# Tuning a nanobody against an RsmD-family RNA methyltransferase

The target is an RsmD-family RNA methyltransferase from Clostridioides difficile: MKVLFLNLDFKTAIDKLKLQNSKFDIIFMDPPYYKNMFIEAIEKIDNSNLLNEDGIIVVEHDTNDLFPDKICKLEKTRDKKYGNTTLTFYKMEA

The starting nanobody, numbered sequentially rather than by an antibody scheme, is: EVQLVESGGGVVQPGGSLRLSCVASRIIFRFSLIAWYRQTPGNQRDWLATILRSGSSEYADSVKGRFTVSRDNAKNTVYLQMNSLRPEDTALYYCRDEIFDYWGQGTLVTVSS

All structures and mutation effects here are computed, not measured.

## Trial 1: Leu52Ala/Ser54Asp

Leu52Ala/Ser54Asp sharply decreases predicted affinity, so the starting design remains the baseline. In CDR2, Leu52 rests against target Glu60 and Thr85, while Ser54 hydrogen-bonds to Glu60. The variant has no reliable pose, but lost packing and an aspartate facing an acidic residue are plausible causes.

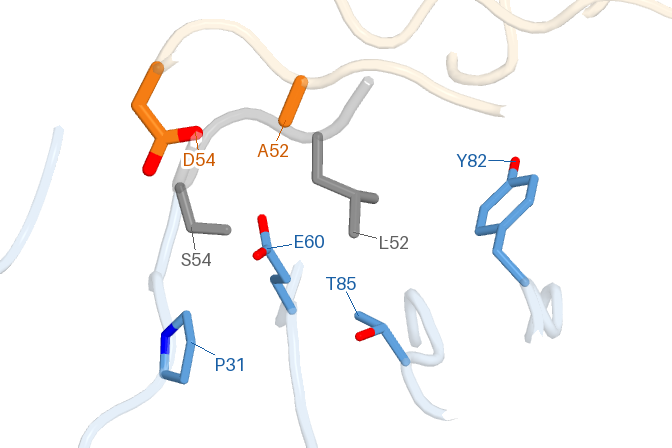
Leu52Ala/Ser54Asp overlaid on the baseline pose near target Glu60, Tyr82 and Thr85, with old side chains gray, new ones orange and target residues blue. These views use one predicted model apiece and draw its polar contacts as dashes; some don't hold up in repeat predictions, and the text doesn't count them.

## Trial 2: Phe31Ser/Leu33Met

Phe31Ser/Leu33Met, in CDR1, leaves predicted affinity essentially unchanged and is not kept. Phe31 covers target Met1, Val3 and Phe5, whereas serine only grazes this hydrophobic patch. Met33 preserves the contact with target Leu87, and a new salt bridge from binder Asp101 to target Arg78 may offset the lost packing.

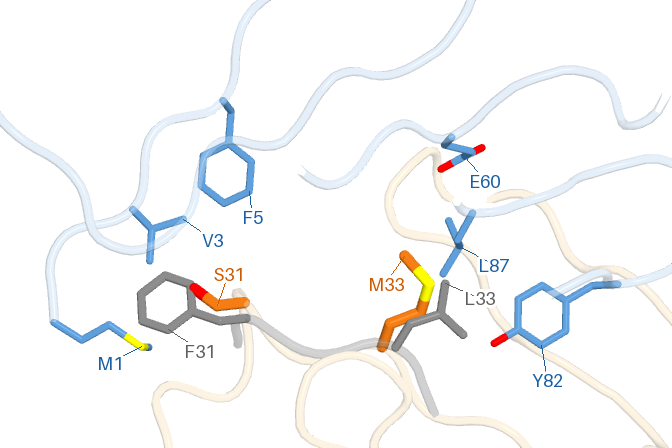
Phe31Ser/Leu33Met near target Met1, Val3, Phe5 and Leu87.

## Trial 3: Ala35Trp/Glu98Trp

Ala35Trp/Glu98Trp is computed to be highly unfavorable and is dropped. Ala35 in CDR1 has no consistent target contact, but Glu98 in CDR3 hydrogen-bonds to target Tyr82 and makes a backbone hydrogen bond with Arg78. No dependable pose emerges, perhaps because the tryptophans crowd the interface.

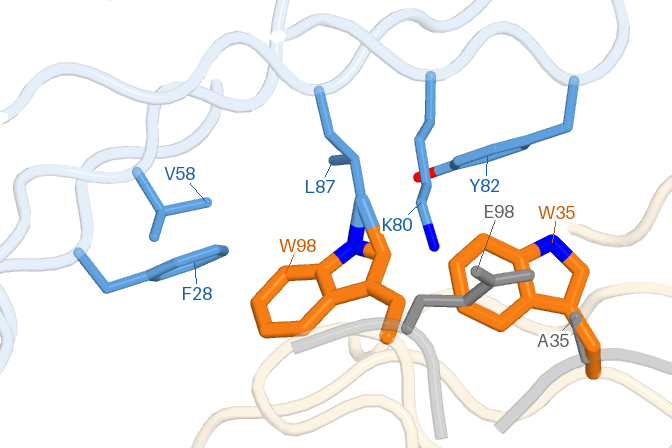
Ala35Trp/Glu98Trp with target Phe28, Val58, Lys80, Tyr82 and Leu87.

## Trial 4: Phe31Ile

Phe31Ile is computed to be neutral, and the baseline stands. Isoleucine keeps target Val3 and trades Met1 and Phe5 for Phe28, while binder Arg53 and Ser54 gain backbone hydrogen bonds with target Glu60. An aromatic ring seems dispensable here.

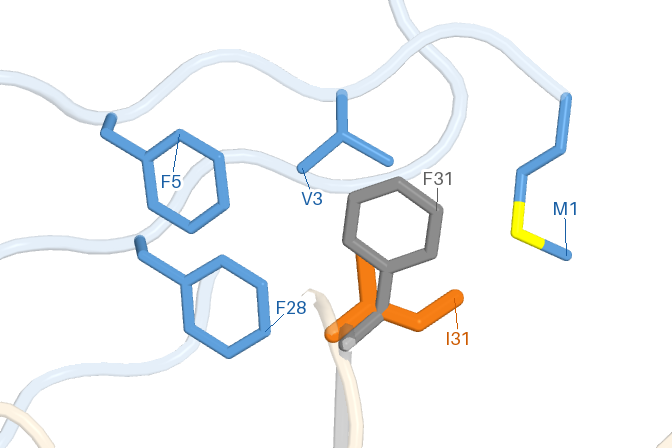
Phe31Ile beside target Met1, Val3, Phe5 and Phe28.

## Trial 5: Glu98Asp/Asp101Glu

With Glu98Asp/Asp101Glu, predicted affinity increases, giving a new baseline. The shorter Asp98 retains the bonds to target Arg78 and Tyr82. Asp101 had no lasting contact, but the longer glutamate forms a salt bridge with Arg78, and binder Leu52 now also meets Tyr82. Better reach toward a positive charge could explain the gain, though the two mutations are not tested separately.

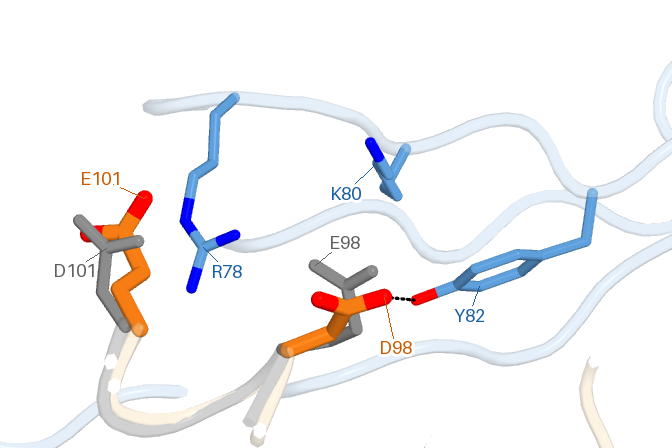
Glu98Asp/Asp101Glu with target Arg78, Lys80 and Tyr82.

## Trial 6: Ala35Met/Asp98Ser

Ala35Met/Asp98Ser is predicted to destabilize the complex greatly and is discarded. Met35 presses against target Tyr82, which alanine only brushed, but Ser98 loses aspartate's hydrogen bonds to Arg78 and Tyr82. Binder Tyr37 and Trp47 also let go of target Lys80 and Tyr82, respectively. New salt bridges elsewhere apparently cannot compensate.

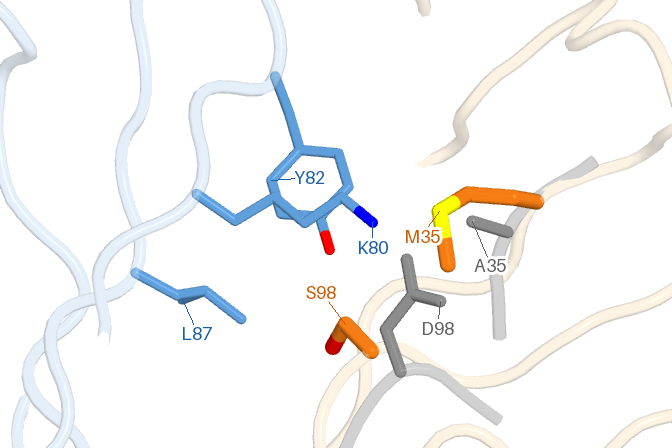
Ala35Met/Asp98Ser near target Lys80, Tyr82 and Leu87.

## Trial 7: Leu52Ser/Glu58Met

Predicted affinity decreases steeply with Leu52Ser/Glu58Met, leaving the baseline in place. Both original CDR2 residues lie against target Tyr82 and Thr85, and Glu58 hydrogen-bonds to Thr85. The variant cannot be placed with confidence, but serine offers little nonpolar surface and methionine is a poor hydrogen-bond partner.

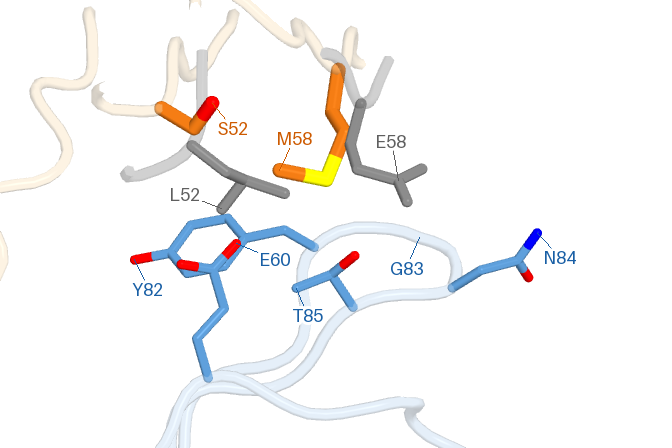
Leu52Ser/Glu58Met with target Glu60, Tyr82, Asn84 and Thr85.

## Trial 8: Leu33Pro

Leu33Pro is predicted to stabilize the complex and joins the baseline. Proline touches target Tyr82 and Leu87 just as leucine did, so it may act by stiffening CDR1 or shifting the fit. Binder Asp98 gains a salt bridge to target Lys80, and Glu58 bonds to the backbone of target Gly83. Binder Phe31 trades Met1 for Phe28, and the framework contacts through Tyr37 and Trp47 disappear, suggesting they are expendable.

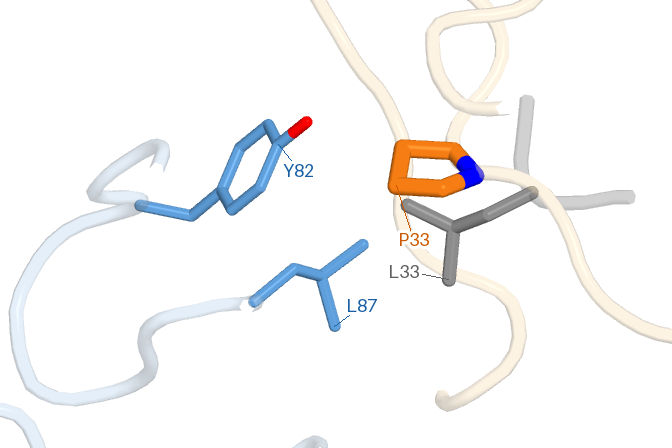
Leu33Pro beside target Tyr82 and Leu87.

## Trial 9: Phe100Leu

Phe100Leu makes no appreciable difference to predicted affinity and is not adopted. Both side chains at this CDR3 position sit against target Met1 and Ile26, which appear to accept either aromatic or aliphatic partners.

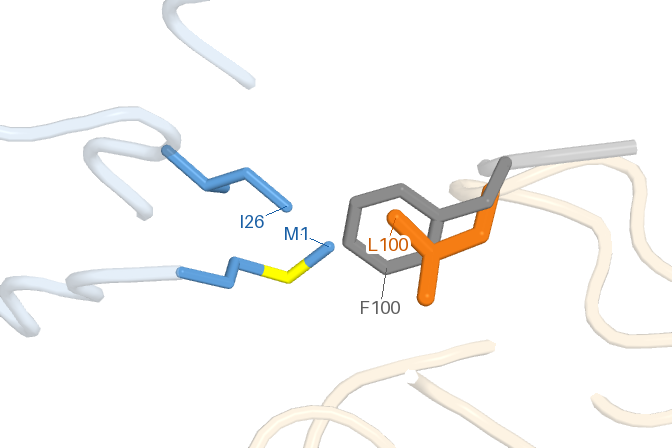
Phe100Leu beside target Met1 and Ile26.

## Trial 10: Phe31Tyr/Asp98Gln

Phe31Tyr/Asp98Gln is computed to be strongly unfavorable, so the baseline holds. Tyr31 keeps target Phe5 and Phe28 but loses Val3. Neutral Gln98 touches Tyr82, giving up the Lys80 salt bridge and the hydrogen bonds to Arg78 and Tyr82. Given position 31's earlier tolerance, glutamine is the likelier cause.

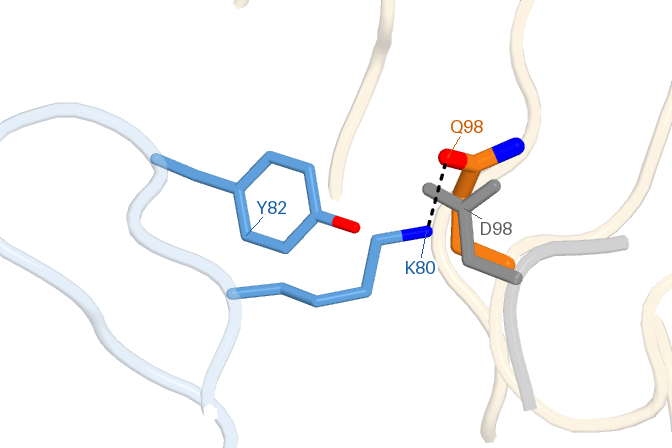
Asp98Gln near target Lys80 and Tyr82.

## Trial 11: Arg96Trp/Glu101Trp

Arg96Trp/Glu101Trp brings a large decrease in predicted affinity and is set aside. Replacing Arg96 in CDR3 removes a positive charge near target Lys80, but its tryptophan finds no stable partner. Trp101 leans on target Arg78 without glutamate's salt bridge, and binder Ile99 loses its backbone hydrogen bond to Arg78. These losses seem to outweigh any relief from repulsion.

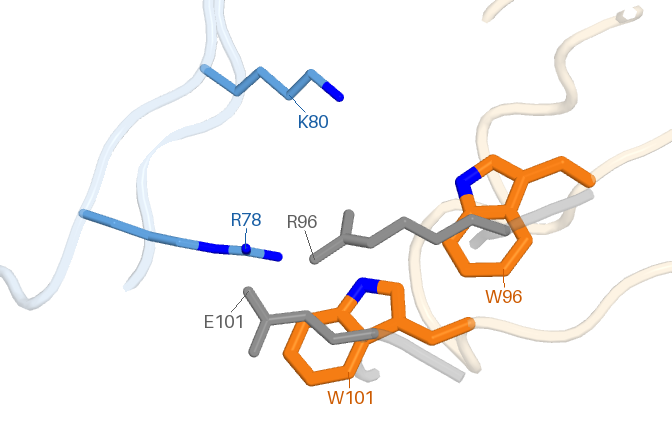
Arg96Trp/Glu101Trp with target Arg78 and Lys80.

## Trial 12: Leu52Ala

Leu52Ala alone is predicted to destabilize the complex, so leucine stays. Alanine still touches target Tyr82 but no longer reaches Thr85, and binder Glu58 loses its contacts with Tyr82 and Gly83. Leucine's bulk probably supports this part of CDR2, consistent with the losses in trials 1 and 7.

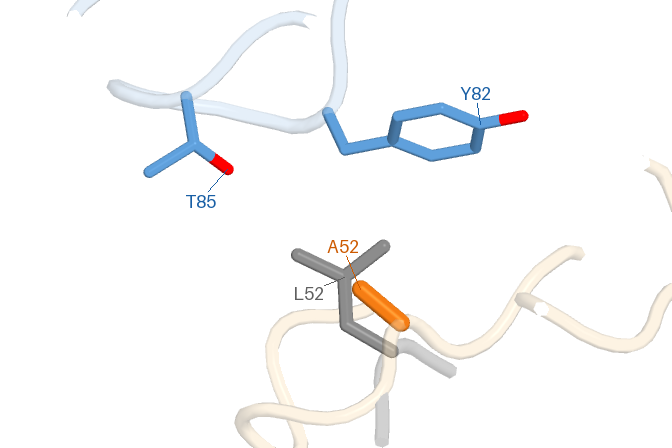
Leu52Ala beside target Tyr82 and Thr85.

## Trial 13: Phe31Ile/Phe100Leu

Phe31Ile/Phe100Leu is computed to be favorable and becomes the baseline. Ile31 keeps target Phe5 and Phe28 while exchanging Val3 for Ile26, Leu100 holds Met1 and Ile26, and binder Arg30 settles against Phe5. Each mutation was neutral alone, although Phe31Ile was tested on the starting design. The smaller side chains may fit better together around Ile26, or isoleucine may benefit from the intervening mutations.

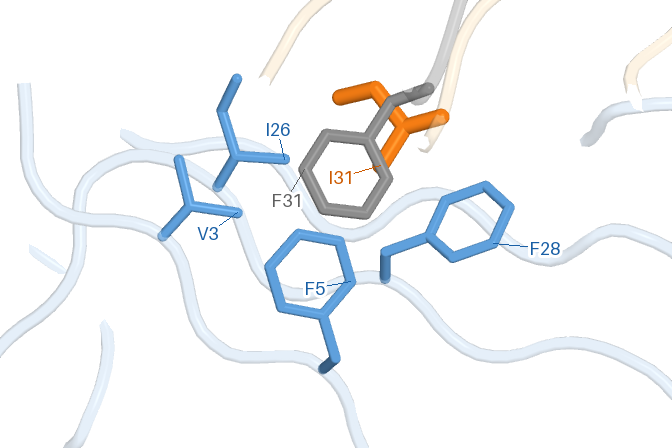
Phe31Ile with target Val3, Phe5, Ile26 and Phe28.

## Trial 14: Ile27Val/Asp98Ser

Predicted affinity decreases with Ile27Val/Asp98Ser, and neither mutation is kept. Val27 in CDR1 maintains isoleucine's contact with target Val3. Ser98 still hydrogen-bonds to Tyr82, but its backbone bond moves from Arg78 to Lys80 and its salt bridge is gone. Binder Glu101 picks up Lys80, perhaps only partly replacing the missing charge.

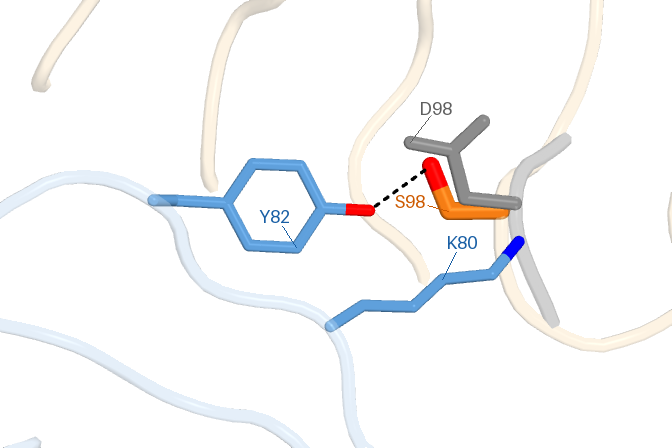
Asp98Ser near target Lys80 and Tyr82.

## Trial 15: Asp98Trp/Leu100Phe

Asp98Trp/Leu100Phe is predicted to destabilize the complex severely and is rejected. With no trustworthy pose, the cause is uncertain. Phe100 was accommodated earlier, so suspicion falls on Trp98, which puts a bulky, neutral ring where aspartate engaged target Lys80 and Tyr82.

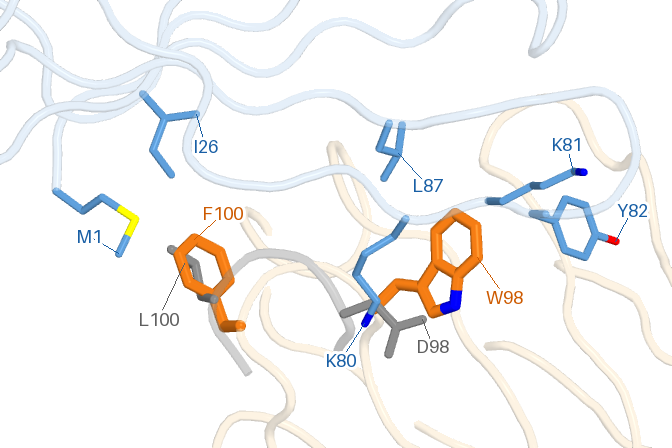
Asp98Trp/Leu100Phe with target Met1, Ile26, Lys80 and Tyr82.

## Trial 16: Ile31Val/Asp98Glu

Ile31Val/Asp98Glu decreases predicted affinity substantially, and the baseline is retained. Val31 keeps target Phe5 and Phe28 but loses Ile26. Glu98 preserves the charge and the backbone bond with Arg78, yet misses Lys80 and Tyr82. Glutamate did bond to Tyr82 in the starting design, so its length may be a liability only in this later arrangement, and valine may share the blame.

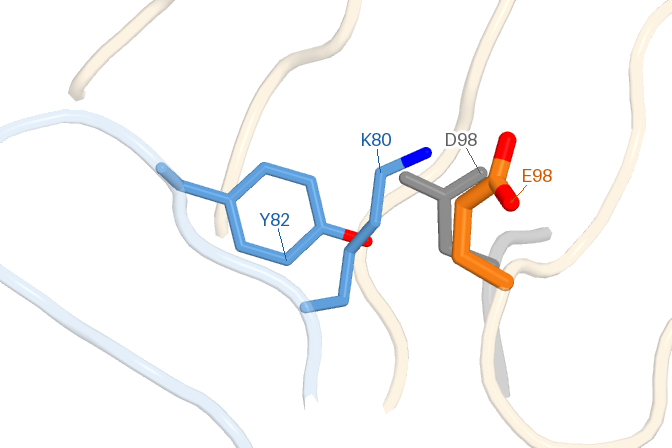
Asp98Glu near target Lys80 and Tyr82.

## What this target wants

The best design, from trial 13, carries Phe31Ile/Leu33Pro/Glu98Asp/Phe100Leu/Asp101Glu and has a confidently modelled interface, with predicted affinity far above the start.

Its sequence is: EVQLVESGGGVVQPGGSLRLSCVASRIIFRISPIAWYRQTPGNQRDWLATILRSGSSEYADSVKGRFTVSRDNAKNTVYLQMNSLRPEDTALYYCRDDILEYWGQGTLVTVSS

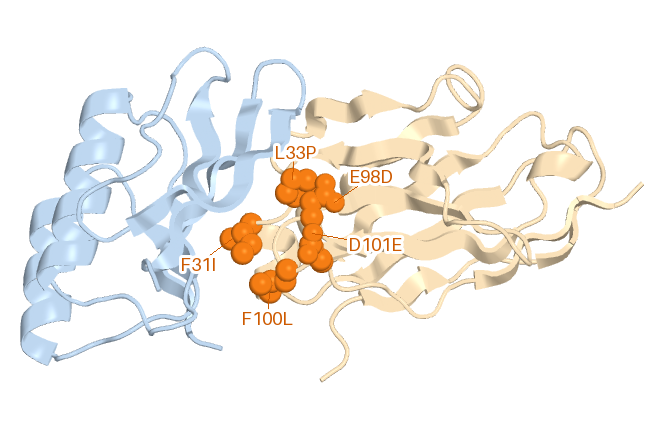
The final complex, with the target pale blue, the binder pale orange and side chains that differ from the start as orange spheres.

The predictions favor nonpolar side chains over the target's hydrophobic strands. Binder Ile31 and Leu100 together cover Met1, Phe5, Ile26 and Phe28, while Ile27 meets Val3 and the never-mutated Ile99 meets Val58, Leu87 and Phe89. Around target Tyr82, they favor a compact proline at binder position 33 and leucine's bulk at 52, with Glu58 bonding to the neighboring Gly83.

Charges matter too, and so apparently does reach. Binder Asp98 pairs with target Lys80 and hydrogen-bonds to Tyr82, the longer Glu101 pairs with Arg78, and Arg53 bridges to the acidic Asp30 and Glu60.

The predictions argue against shrinking Leu52, enlarging Ala35, putting tryptophan among the charged CDR3 residues, or replacing Asp98. Every variant that gives up that aspartate fares worse, though always alongside a second mutation. Of these warnings, only the one for Leu52 rests on an isolated change.